Side-chain changes in a minibinder against a braconid MD-2-related protein

The site on the target, an MD-2-related lipid-recognition domain-containing protein from Braconidae, posed a problem of covering a largely nonpolar surface. Its strands and loops presented leucine, isoleucine, phenylalanine and proline, with few charged side chains to guide a partner into place. All structures and effects on binding described here came from computation, and none was measured.

Target sequence: MYRITLGLVLYLAVSANAAFQDCGSKVGSYNNVTVTNCDPDASICTLTRGKDVSININFELDKDIKKVNSVVHGIILGIPLSFPIAHPNACEASGLKCPMTKDGGPYEYKASLHVETFFPKLKVDVKWELKDENDSNIVCVLVPAELK

Starting binder, 79 residues: GEEEEEEESPEEFRRRMEQIIERFREELRRRRRARGEEDDDEAIERAVELAREKLEEAEQGKISREEAFFMIIGAFLNV

Folding the sequences together gives this model.
Amino acid sequence: MYRITLGLVLYLAVSANAAFQDCGSKVGSYNNVTVTNCDPDASICTLTRGKDVSININFELDKDIKKVNSVVHGIILGIPLSFPIAHPNACEASGLKCPMTKDGGPYEYKASLHVETFFPKLKVDVKWELKDENDSNIVCVLVPAELK
Amino acid sequence: GEEEEEEESPEEFRRRMEQIIERFREELRRRRRARGEEDDDEAIERAVELAREKLEEAEQGKISREEAFFMIIGAFLNV
Repeated sequence: MYRITLGLVLYLAVSANAAFQDCGSKVGSYNNVTVTNCDPDASICTLTRGKDVSININFELDKDIKKVNSVVHGIILGIPLSFPIAHPNACEASGLKCPMTKDGGPYEYKASLHVETFFPKLKVDVKWELKDENDSNIVCVLVPAELK
Repeated sequence: GEEEEEEESPEEFRRRMEQIIERFREELRRRRRARGEEDDDEAIERAVELAREKLEEAEQGKISREEAFFMIIGAFLNV
């Protein structure tokens, strides 16, 4: 019974991350994504201006990785716009101990952004990429969001 | 160098903002044509003018580049 329930929990976790879409993970794969105050069953995450938002990504590697850099884009009206983040080196700021081995997983990436009060209220698809030392995607997560 | 925090030059910043303005102009025109509403180009062009004003204010140091970036985006959200 608990073995079947555990399988259902994993299925539900994958289903809850169905609103979060894989946008081009290549040398790794994620199995869970959480975002602050985002209902995993919701079709869109609400990001509150004036507050911090955290993202956690649990992932595995298909090869050894020397460096991890975070790259964030906001897609607004279908137009991808680069959003610089304060600490793009995930080996220094996001809980990853580099270098990382294929067999050393699972790994957990953590990052926070402050949502500024002067940001407009809008809908945005947030594309969150973790890049290796060759600028190849380890994981790519698309998070539909609404700034309020 | 792992600590290469290159600041965007004024010319690079201007070029990037102009490209964003053109992408929004073209996308809004495309969406209106798809709906058969070609007669509202004036509202799109007013948004372009506002966006360019914010770009110039940033170049003059009246607002920050980050503020201008979001005001430029904001100019197109109500068109």

The binder met the site with its first and third helices. Each mutant was made from the baseline, meaning the best design up to that point, and compared with it.

The binder was changed by L77F, in helix 3. What followed for predicted binding was a large impairment. The leucine had packed against target P120 and L122, whereas the phenylalanine kept L122 and traded P120 for the target's own L77. Both side chains are hydrophobic, so the likelier difficulty was the bulk and rigidity of the ring. The change was dropped.

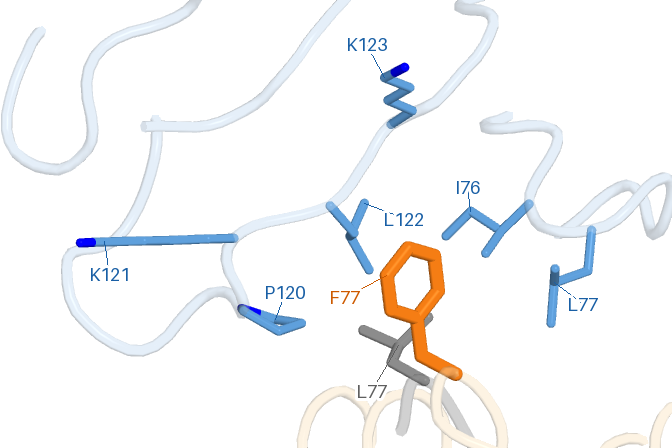
Binder L77F near target L77, P120 and L122, with the old side chain gray, the new one orange and target residues blue. In every panel, a dashed line is a polar contact in that particular model; the description keeps to bonds found in a majority of the models.

F70M, also in helix 3, left the binder's predicted hold on the target about as it was. Methionine reached the same target residues as phenylalanine: F83, F118, F119 and P120. A long, flexible, nonpolar chain could apparently stand in for the ring, but it offered no clear advantage, and F70 stayed.

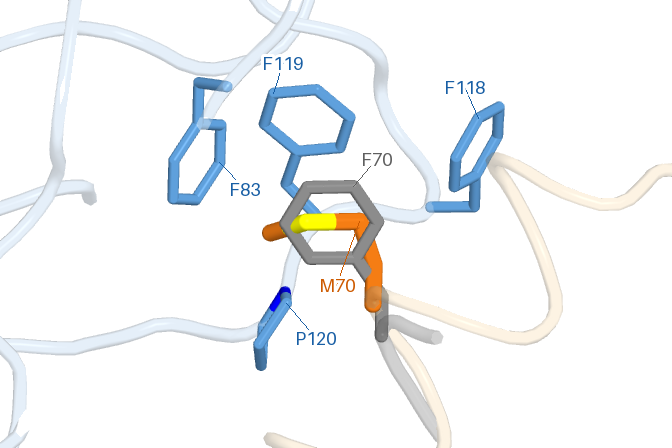
Binder F70M with target F83, F118, F119 and P120.

The L77D mutant was predicted to bind less strongly than the baseline. Where leucine had rested on target P120 and L122, aspartate only grazed K121 and L122. A short, charged side chain is a poor partner for nonpolar surface, and the nearby lysine evidently did not make up for that. Leucine was retained.

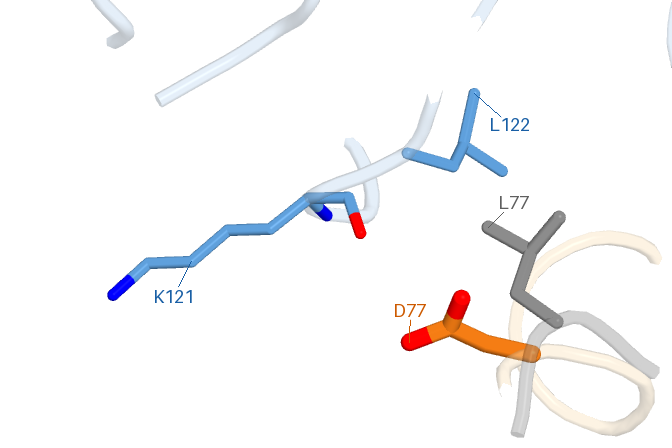
Binder L77D beside target K121 and L122, with the old binder laid onto the new pose.

E3Q, in a loop at the binder's N-terminus, had essentially no net effect on computed binding. Neither glutamate nor glutamine made steady contact with the target, which probably explained why removing the charge mattered so little. The change was not kept.

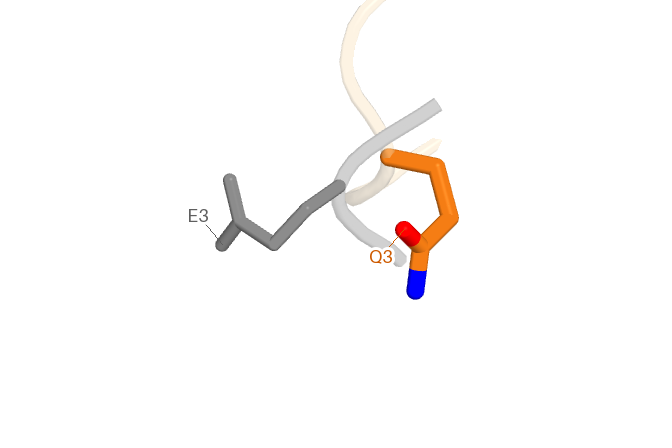
Binder E3Q, with the old binder laid onto the new pose and no target residue close enough to draw.

F70L loosened the modelled hold relative to the baseline, and was discarded. Leucine still touched target F118 and F119 but lost F83 and P120. Since methionine had preserved those contacts, the shortfall seemed to lie in reach and shape more than in the absence of an aromatic ring.

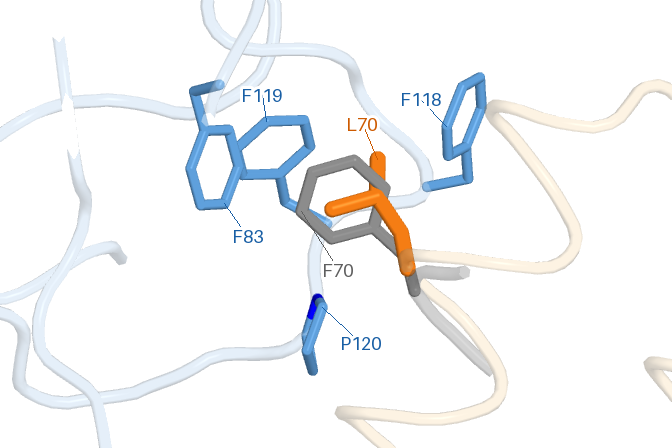
Binder F70L with target F83, F118, F119 and P120.

The I73T mutant, altered in helix 3, was expected to bind far less strongly than the baseline. Isoleucine had packed on I76 and L81 in the target's strands, and with threonine the complex could not be modelled with confidence. Threonine keeps the beta branch but is smaller and carries a hydroxyl, which plausibly suited this oily patch badly. I73 remained.

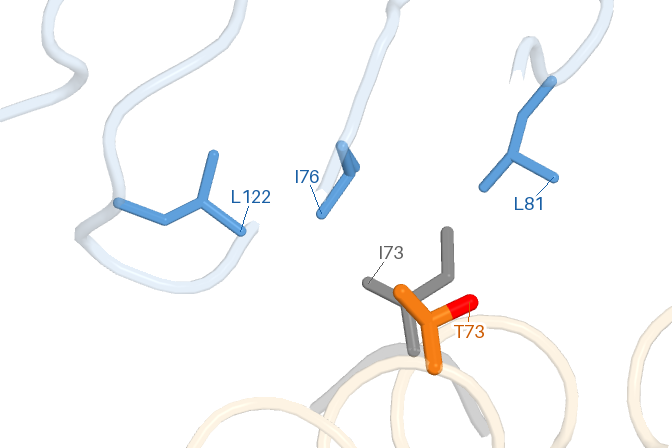
Binder I73T near target I76, L81 and L122.

The binder was next changed by L28A, in helix 1, and predicted binding was impaired. Leucine had only brushed target L77, and alanine made no steady contact, although binder L77 now packed on target L77. So light a contact hardly explained the result. L28 may also have supported the binder's own helix packing, and it was kept.

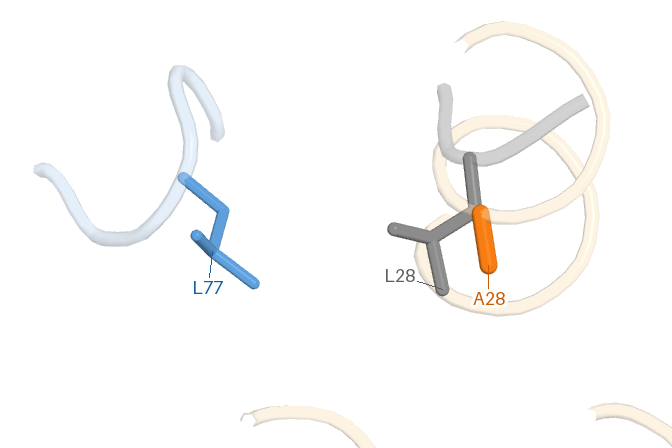
Binder L28A near target L77.

R31F, in helix 1, left the predicted hold much looser. Arginine had both lain against target L77 and hydrogen-bonded to its backbone, while the phenylalanine mutant had no reliable pose. A phenyl ring offers nonpolar surface but cannot donate that hydrogen bond, which may have helped to fix the binder against the target loop. The change was dropped.

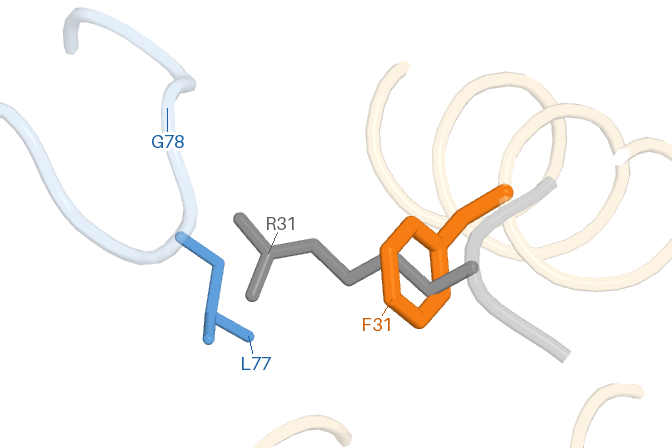
Binder R31F near target L77 and G78.

The R23F mutant was also predicted to bind far less strongly than the baseline. This helix 1 arginine had packed on target I79, and its replacement left the binder's placement uncertain. The contacts did not explain why, since phenylalanine can pack on isoleucine too. Possibly the position needed a flexible chain with a tip that could stay in water. R23 stayed.

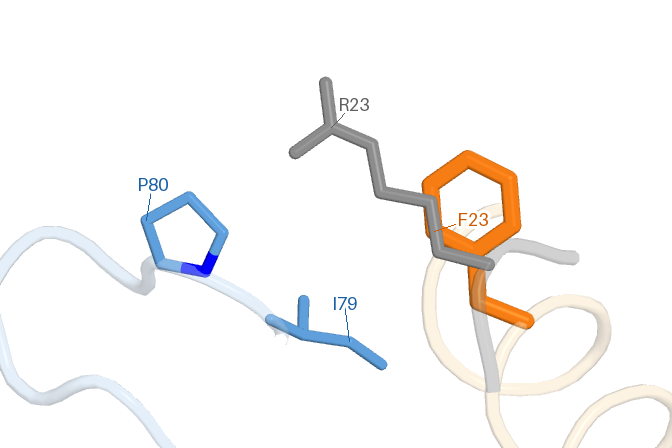
Binder R23F near target I79 and P80.

With E66F, in helix 3, what followed for computed binding was enhancement. Glutamate had packed only on target F118, whereas phenylalanine met F83, F118 and F119. Replacing a carboxylate with a ring beside this aromatic cluster probably allowed more nonpolar surface to be buried. The E66F mutant became the baseline.

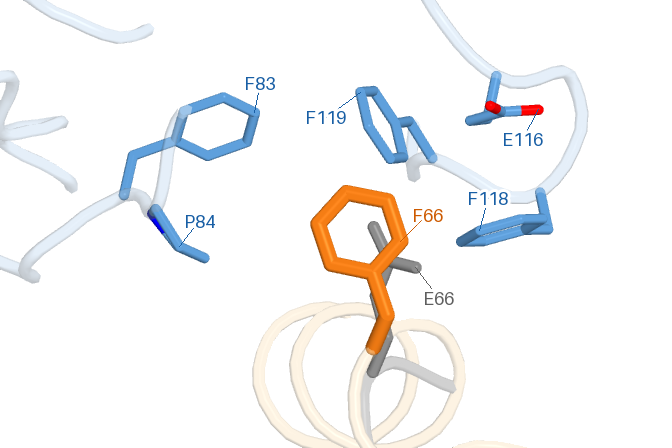
Binder E66F with target F83, P84, E116, F118 and F119.

L28R made the modelled hold much looser than that of the new baseline. The leucine's faint touch on target L77 gave way to a complex with no dependable pose. Alanine and arginine had now both fared worse here, suggesting a need for a medium-sized nonpolar side chain, perhaps for the sake of the binder's fold. The change was discarded.

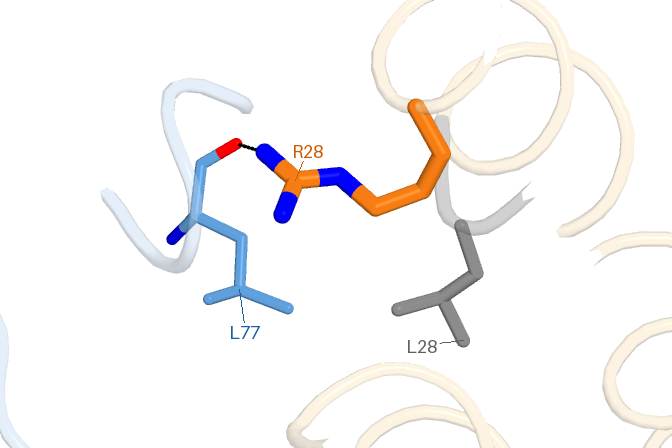
Binder L28R near target L77.

The F24L mutant, altered in helix 1, was predicted to bind far less strongly than the baseline. Phenylalanine had spanned target I76, L77, I79 and L81, but leucine held only L77 and I79. Binder L28 gained packing on target L77, and binder F66 on target P84, without rescuing the design. The broad ring seemed necessary to cover this stretch of aliphatic side chains, and F24 was retained.

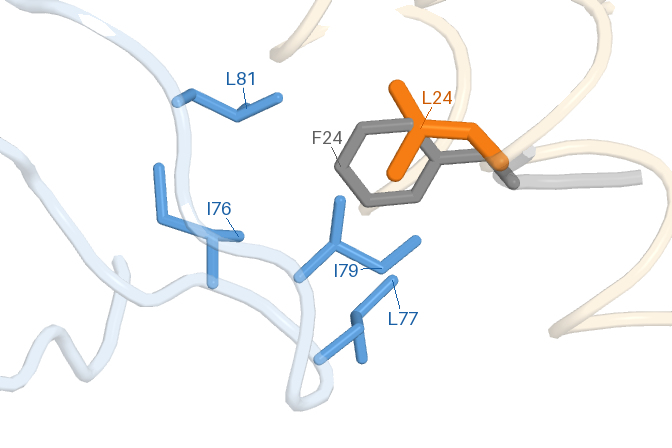
Binder F24L with target I76, L77, I79 and L81.

The binder was changed by F70W, and predicted binding was enhanced. Tryptophan kept target F83, F118, F119 and P120 and extended to L122, while binder F69 regained its packing on target F83. This fitted the idea that reach mattered at position 70: leucine covered less and fared worse, methionine matched phenylalanine, and the larger indole went further. The baseline now carried E66F and F70W.

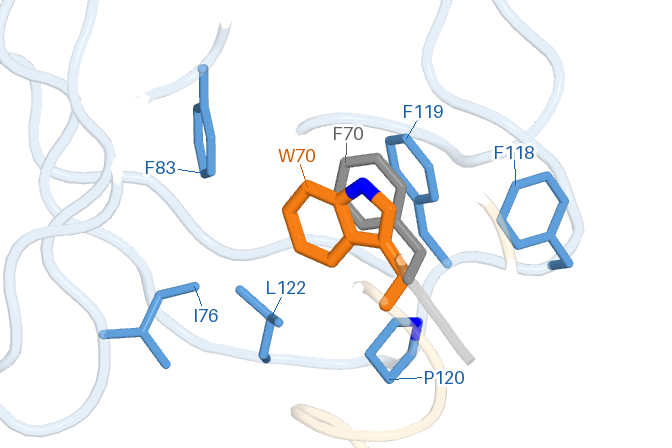
Binder F70W with target F83, F118, F119, P120 and L122.

E2N, in the binder's N-terminal loop, left the expected hold about as it was. Neither the old nor the new side chain touched the target steadily, as at neighboring position 3. The baseline was unchanged.

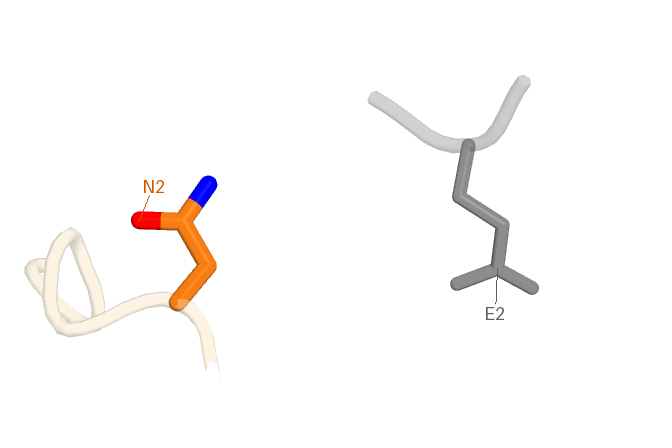
Binder E2N, with the old binder laid onto the new pose and no target residue within drawing range.

The R31I mutant was computed to bind far less strongly than the baseline. Isoleucine made no steady target contact, losing both the arginine's packing on target L77 and its hydrogen bond to that residue's backbone. With an aromatic and an aliphatic replacement both faring badly, the likely requirement was a long side chain ending in a hydrogen-bond donor. R31 stayed.

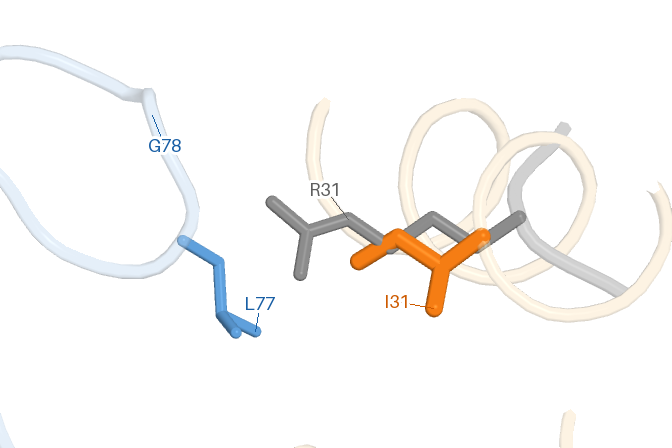
Binder R31I near target L77 and G78.

E67S, in helix 3, brought a large impairment of predicted binding. Glutamate had packed against target F118, which serine scarcely reached. The glutamate's methylene groups may have covered part of that ring, and serine is also less favorable in a helix, though the lost contact alone seemed small for such an effect. The change was dropped.

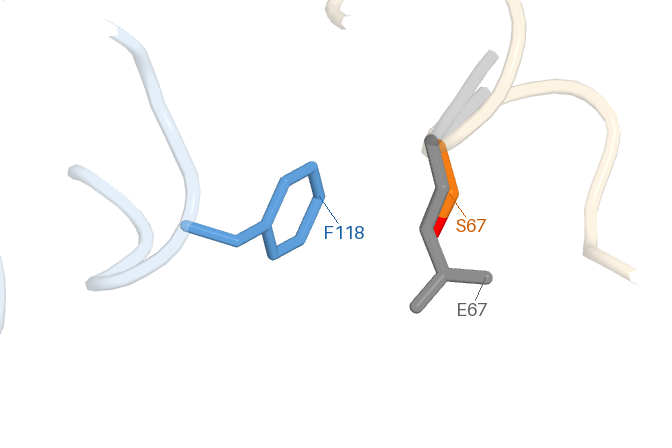
Binder E67S beside target F118.

L77V left the predicted hold tighter than the baseline's. Valine kept target L122 but gave up P120, and binder W70 lost its own contact with L122, so added contacts did not account for the gain. A compact nonpolar side chain may simply have fitted best, consistent with the poor showing of bulky phenylalanine and charged aspartate, although only valine was tried alongside W70. L77V joined E66F and F70W in the baseline.

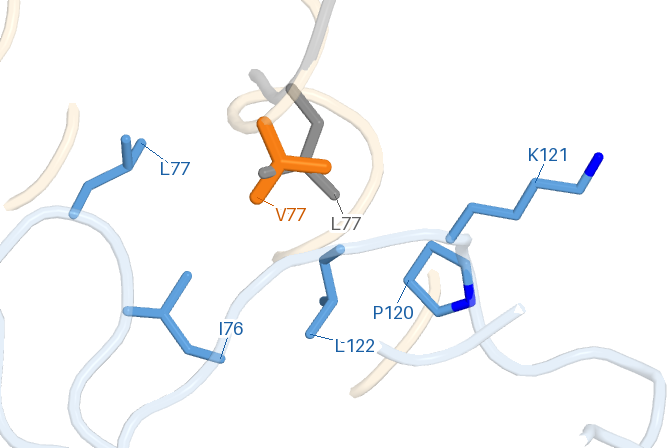
Binder L77V near target I76, L77, P120, K121 and L122.

E2N, made again on this baseline, gave a mutant predicted to bind about as strongly as its parent. Binder position 2 still had no steady contact with the target in either form, and the glutamate was left in place.

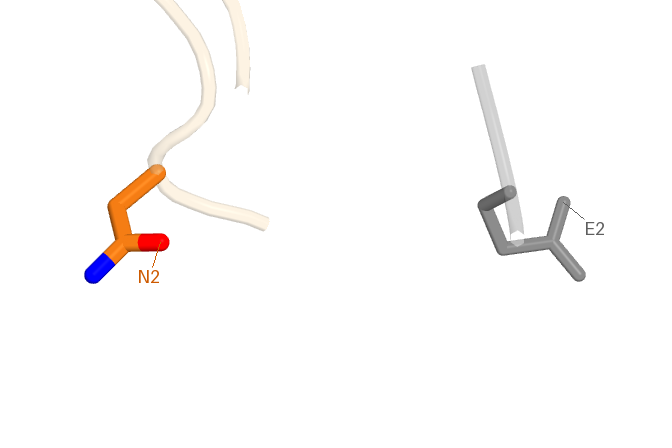
Binder E2N, with the old binder laid onto the new pose and no target residue near enough to show.

The best design overall carried E66F, F70W and L77V, all in helix 3. It was predicted to bind far better than the starting binder, and its interface was modelled with confidence.

Final binder: GEEEEEEESPEEFRRRMEQIIERFREELRRRRRARGEEDDDEAIERAVELAREKLEEAEQGKISRFEAFWMIIGAFVNV

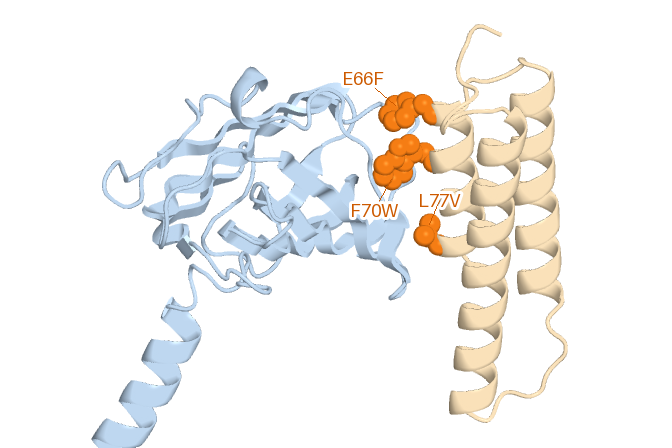
The whole final complex, with the target pale blue, the binder pale orange and the side chains that differ from the start as orange spheres.

Taken together, the predictions favored nonpolar side chains sized to each part of this target. Its aromatic loop region suited large rings: binder F66 against target E116, F118 and F119, and binder W70 across target F83, F118, F119 and P120, with binder E67 also resting on target F118. The aliphatic stretch from target I76 to L81 suited a broad ring at binder position 24 and isoleucine at 73, while target L122 suited a small valine at binder position 77. Binder I20, E27 and F69 added packing but were never varied.

The predictions also favored keeping binder R31 for its hydrogen bond to the backbone of target L77, binder R23 against target I79, and binder L28 despite its slight contact. The changes to avoid were nonpolar replacements for those arginines, leucine at binder positions 24 or 70, a short polar side chain at 67 or 73, alanine or arginine at 28, and bulk or negative charge at 77. The changes tried at binder positions 2 and 3, away from the interface, made little predicted difference.